# Side-chain substitutions in a nanobody against a DksA/TraR zinc finger protein

The target is a bacterial zinc finger DksA/TraR C4-type domain-containing protein.

Target sequence: MDELTETQLAELLADLKRLKAELEDMLHESASRTTTVHLDQSAVGRVSRIDAIQQQKMAQAERTRAQARLIRVLQALKWAHDDEYGDCKLCGEPIGFKRLKARPESPFCVPCASKMEAR

Starting nanobody, numbered sequentially along the chain: EVQLVESGGRLVRTGGSLRLSCAASGYTVGSYPHGWFRQAPGKEREVVAAISSGGSYTWYADSVKGRFTISRDNAKNTVYLQMNSLKPEDTAVYYCARINLNKDSDTLRGLLDYWGQGTQVTVSS

Computed backbone of the complex, before any changes:
């Protein structure tokens, strides 16, 4: 029913490659930001140190989310290379272009993703 | 039972090369993506390389890009990390981990379901 056309597949593959590059750039910037915000823990002020630690934790959380997304993109590219892209990895039904356009790295259709979240 | 056993860590000189092995048992290594992680003294564990299931797509942290290569050998059920042009900042315990994309997590740490005990790499000046 919602199988990808060849044109839709080509568009999504281009999206995957673009997303990979964007995530790689984000991870490069995040690593630099994490390094440059390292602060001396001297008597400058505990409030300033606490704010810097919190900012570092938020940057680290953004980085680990980008890493997880990047791994999903790598896996989606592998599936595309093997002519397996576009089918839900849990139930086998087509994921659909609308969902994949929003999140081309998605391994699951909406119903299956909802079931995993409720578990 | 699922196990990952890292090996190959040792002392090497700056500029040297080393290959780490991660022998998997209890599952087929080609069915999952994997990552190599490292933890230096006083630092949090960080991912240095990842490989898709099937092995065709890889990613590397900026600090190791161009120097490290992740690969695998399905016949030996083993994941490798080839480390070239080693620097003292590469000194760490290295861990191999299996990535489970079926887990409900938006963080890399939350996607890891198994990893080994680690292997120590020390790079001397």

Nothing here has been tested experimentally: all structures and binding effects are computed predictions.

## CDR3 and CDR2 around target Q75

The first trial combines L101P and L111F in CDR3 and is predicted to weaken binding relative to the starting nanobody, which remains the reference. Binder L101 lies against target R72 and Q75 and hydrogen-bonds to R72 through its backbone, while binder L111 touches target A68. The variant cannot be placed reliably. Proline may distort the loop, but its effect cannot be separated from that of phenylalanine.

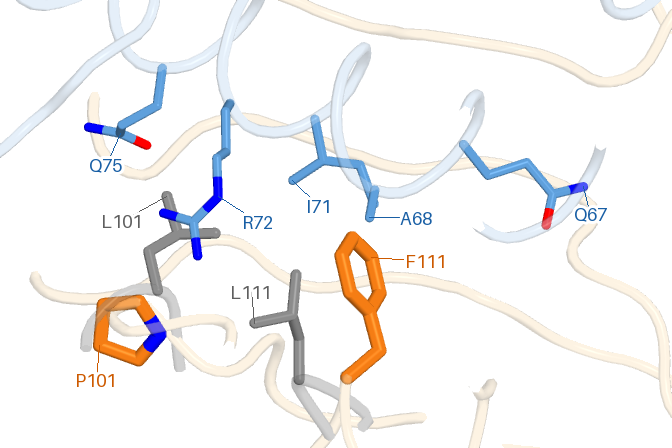
L101P and L111F overlaid on the reference pose, with old side chains gray, new ones orange and target residues, including A68, R72 and Q75, blue. Only one of the repeated predictions is pictured each time, with dashes for its possible hydrogen bonds; the discussion ignores those that don't recur across predictions.

S53N, in CDR2, also comes out behind in the prediction. The serine hydrogen-bonds to target Q75 through both backbone and side chain. The longer asparagine may not fit this arrangement, although the variant's pose is too uncertain to tell.

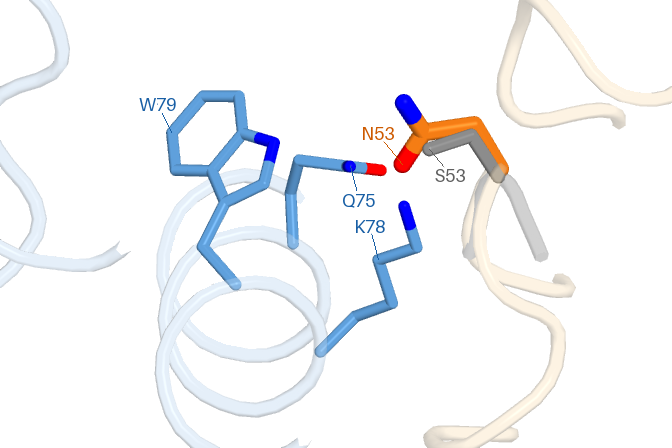
S53N overlaid on the reference pose near target Q75, K78 and W79.

L101V is predicted to bind far more tightly and becomes the reference. Valine keeps the leucine's contacts and adds target I71 and W79. Nearby, binder N102 gains target K89 and binder D104 gains target M116, although binder L108 leaves target A68. The shorter, β-branched side chain plausibly lets CDR3 settle closer to the helix.

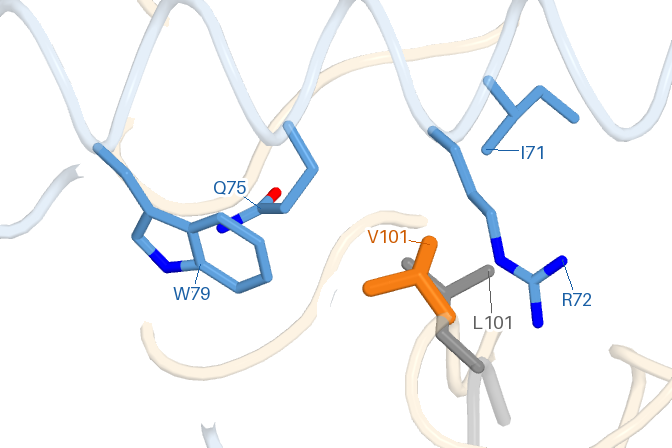
L101V among target I71, R72, Q75 and W79.

## The CDR3 loop and its neighbours

Together, N102L and K103V are predicted to diminish binding sharply. In the reference, the asparagine rests against target K89 and F108, and the lysine backbone bonds to target R72. Making both positions hydrophobic leaves no dependable pose, so the contacts do not explain the loss.

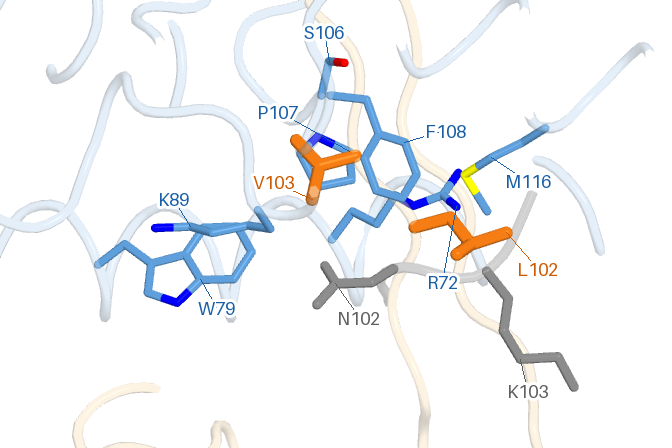
N102L and K103V overlaid on the reference pose near target R72, K89 and F108.

Pairing K103V with D104Y gives a variant predicted to bind worse. Valine preserves the backbone bond to target R72, while tyrosine keeps the aspartate's contact with target M116 and adds packing and a hydrogen bond to E117. However, binder A50 and V101 both lose target I71, and V101 stops packing against target R72. These losses may outweigh the local gain.

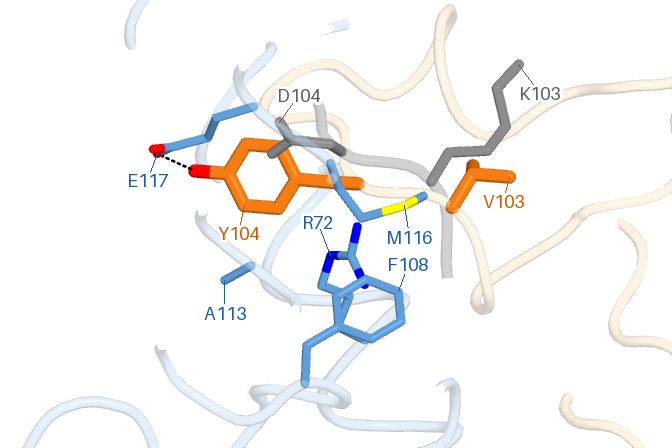
K103V and D104Y beside target R72, M116 and E117.

D104Y alone falls far behind in the prediction. A large aromatic ring replaces the small acid beside target M116, and no reliable complex emerges. Since the drop is milder when K103V accompanies it, the tyrosine's effect appears to depend on its neighbours.

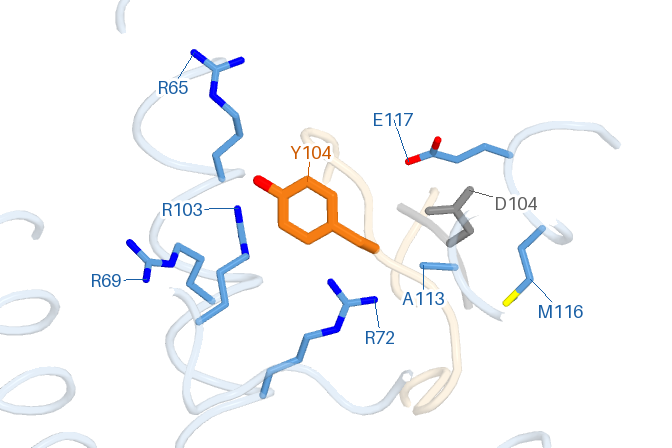
D104Y overlaid on the reference pose near target R72, M116 and E117.

With D106I and L111Y, the nanobody is predicted to bind much more weakly. The original aspartate lies against target R65 and the leucine against target A68; where their replacements sit is uncertain. Removing a negative charge beside arginine could be costly, as could crowding the helix with a ring.

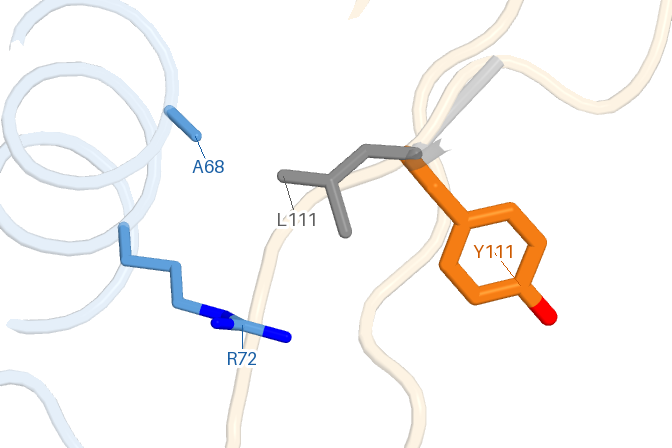
L111Y overlaid on the reference pose near target A68 and R72.

The next trial, N102D with K103G, is predicted to weaken binding greatly. It puts a charge at the position facing target K89 and F108 and removes the side chain of the residue bonded to target R72. The resulting pose is too doubtful to show whether aspartate pairs with that target lysine.

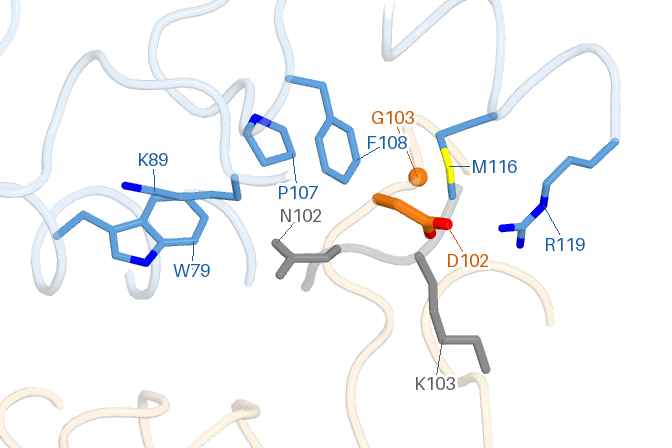
N102D and K103G near target W79, K89 and F108.

By itself, K103G is likewise predicted to bind far worse, again without a trustworthy pose. Glycine could in principle keep the lysine's backbone bond to target R72, but its flexibility may loosen the loop that presents it.

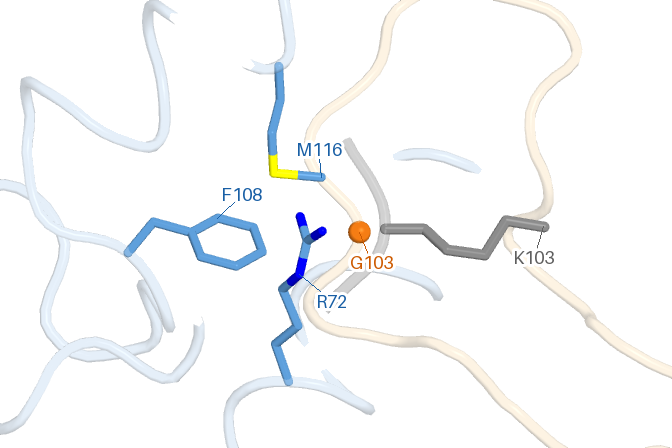
K103G overlaid on the reference pose near target R72, F108 and M116.

Combining A50L in CDR2 with K103V is predicted to boost binding, and both enter the reference. Leucine offers target I71 more hydrophobic surface than alanine does, and valine retains the backbone bond to target R72. Binder P33 also reaches target I71. In exchange, binder S52 loses target K78, and binder L108 loses target I71 and its bond to T64. Better burial of I71 is a possible cause, though neither substitution is tested alone.

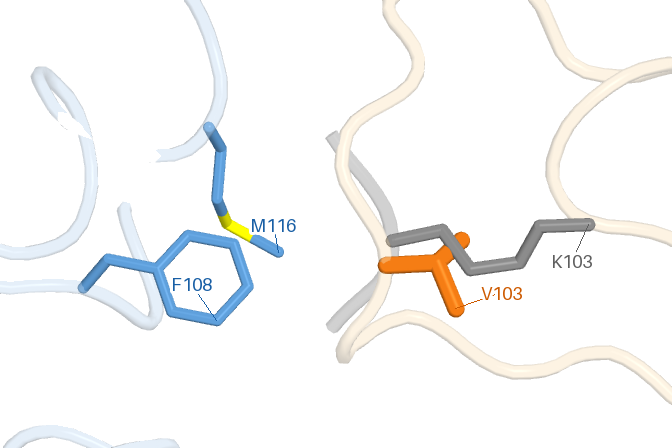
K103V near target F108 and M116.

On this background, N102L with D104Y is predicted to strengthen binding, and both are carried forward. Where the asparagine touches only target K89, leucine reaches W79, K89, P107 and F108, a largely nonpolar patch suited to an aliphatic side chain. Tyrosine extends the aspartate's contact with target M116 to E117. Both substitutions appear in earlier losing variants, which suggests that they depend on each other or on binder L50 and V103.

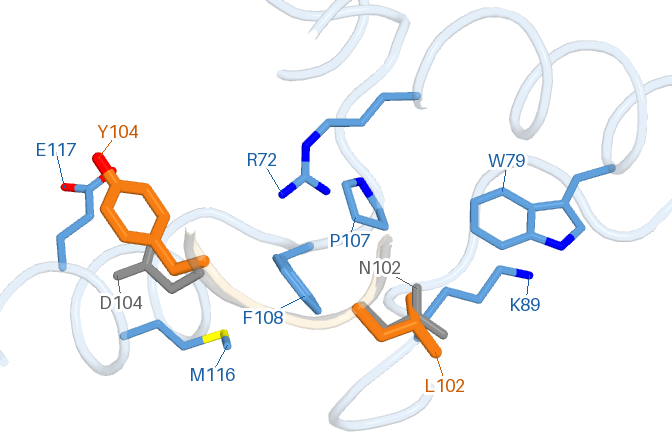
N102L and D104Y with target W79, K89, F108, M116 and E117.

## CDR2 and CDR3 along the target helices

W59Y with V101S comes out behind the new reference in the prediction. Tyrosine preserves the tryptophan's contacts with target E24, L27 and L70. Serine, however, only grazes target R72, Q75, W79 and P107, giving up the valine's packing and backbone bond. This points to binder position 101, without isolating it.

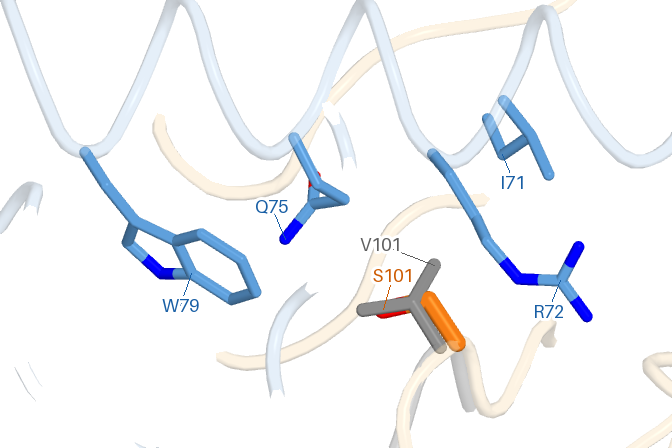
V101S beside target I71, R72, Q75 and W79.

A variant carrying Y57F and L111N is predicted to bind more weakly. Phenylalanine keeps the tyrosine's contacts with target L74, L77 and K78 and adds H81. Asparagine trades the leucine's packing against target A68 for marginal contact with A68 and R72, and binder V103 loses its bond to target R72. The polar replacement at 111 seems the likelier cause.

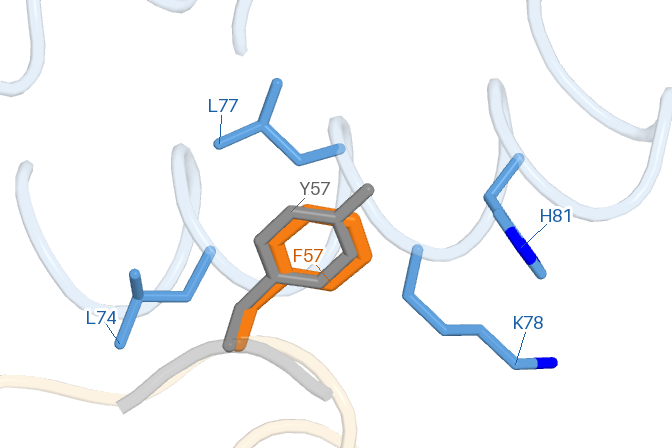
Y57F against target L74, L77, K78 and H81.

Y104R leaves predicted binding about the same, so the reference keeps tyrosine. Both residues lie against target M116 and E117, suggesting that a long side chain can serve here without being aromatic.

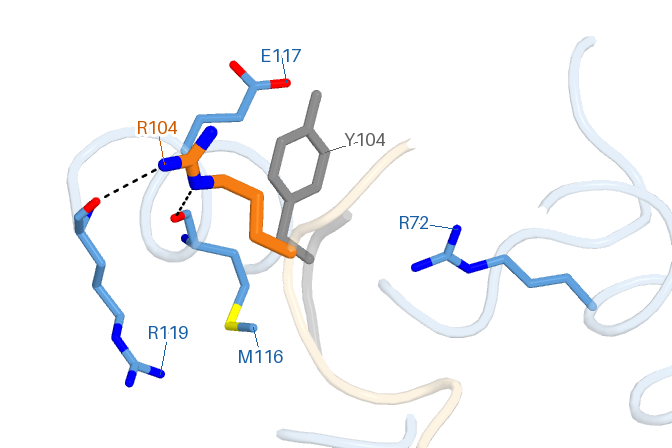
Y104R near target R72, M116, E117 and R119.

Introducing L108K and L111W is predicted to diminish binding severely. Tryptophan spreads from target A68 onto Q67 and I71, but lysine finds no stable partner, whereas binder L108 touches target Q67 and, in the current reference, again bonds to T64 through its backbone. Binder T107 also loses target T64. The charge, the bulky ring or both may displace this stretch of CDR3.

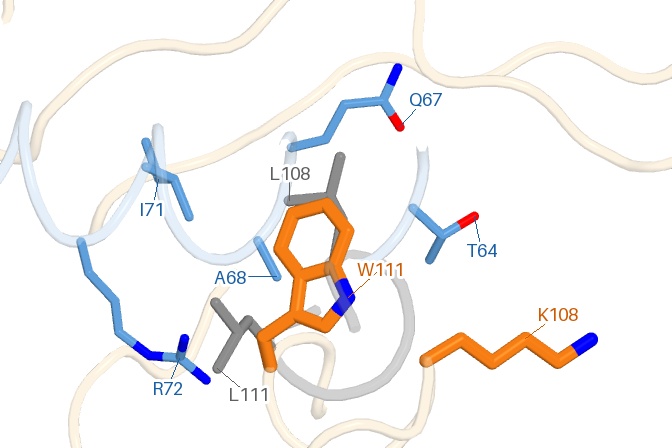
L108K and L111W along target T64, Q67, A68 and I71.

Y57L together with L108F is predicted to bind worse. Leucine still meets target L74, L77 and K78, while phenylalanine retains target T64 and Q67 and adds I71. Only binder framework residue V47 loses a partner, target Q67, so the contacts offer little explanation.

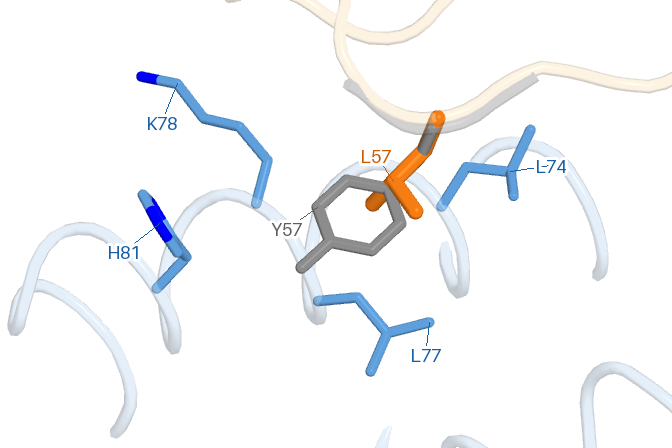
Y57L beside target L74, L77, K78 and H81.

The single substitution L108D comes out far behind in the prediction. Aspartate abandons target T64 and Q67 for contact with A68 and a salt bridge to R72. Elsewhere, binder E44 and L50 gain target Q60 and L74, respectively, while binder P33 and T107 lose target I71 and T64. The charge pair appears to come at the price of a shifted, less favourable pose.

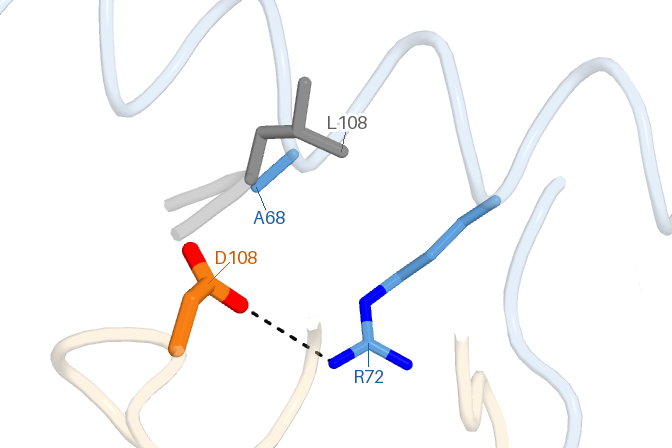
L108D near target A68 and R72, with the old binder overlaid on the new pose.

G54R and Y57N, both in CDR2, are predicted to weaken binding. Arginine forms a salt bridge with target E84, where glycine merely brushes K78. Asparagine touches target L74 and bonds to its backbone, but gives up the tyrosine's contacts with L77 and K78. The new polar interactions apparently fail to replace the ring's broad packing.

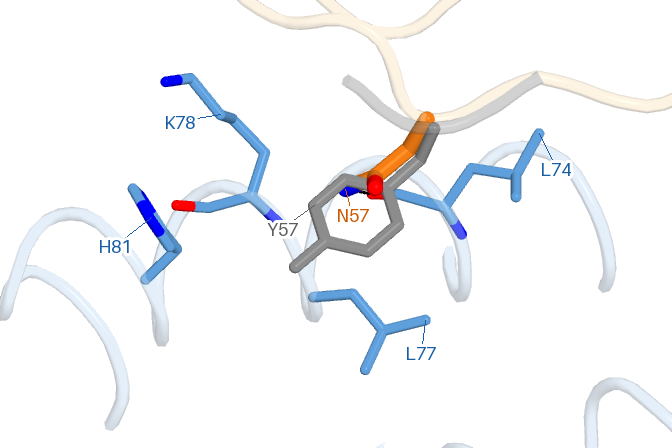
Y57N near target L74, L77, K78 and H81.

## The interface as a whole

The best design carries A50L, L101V, N102L, K103V and D104Y, and is predicted to bind far better than the starting nanobody, with a confidently modelled interface.

Final sequence: EVQLVESGGRLVRTGGSLRLSCAASGYTVGSYPHGWFRQAPGKEREVVALISSGGSYTWYADSVKGRFTISRDNAKNTVYLQMNSLKPEDTAVYYCARINVLVYSDTLRGLLDYWGQGTQVTVSS

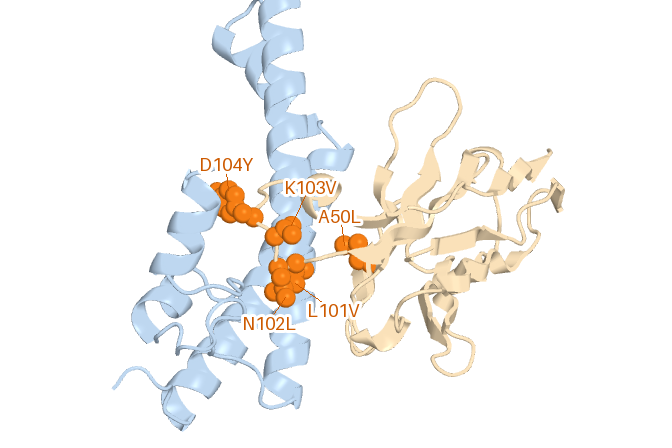
The final complex, with the target pale blue, the binder pale orange and side chains that differ from the start as orange spheres.

The predictions favour close hydrophobic packing along the target helix from T64 to W79. The clearest preference is for compact valine at binder position 101, facing target I71, R72, Q75 and W79. Further gains come in pairs: leucine at 50, over target I71, with valine at 103, followed by leucine at 102, in the patch around target W79 and F108, with tyrosine at 104, against target M116 and E117. Arginine serves about equally at 104. These loop preferences depend on context, since tyrosine alone is strongly disfavoured on an earlier background.

Among the original binder residues, the predictions favour keeping S53 for its hydrogen bonds to target Q75, and L108 beside target T64 and Q67. Binder Y57, W59, D106 and L111 also remain, although the evidence for them comes only from paired substitutions. The changes to avoid are asparagine at 53, glycine at 103 and aspartate at 108 and, less certainly, lysine at 108, proline or serine at 101, and aromatic or polar residues at 111. In these trials, a new salt bridge or hydrogen bond does not improve predicted binding when it costs established packing along the helix.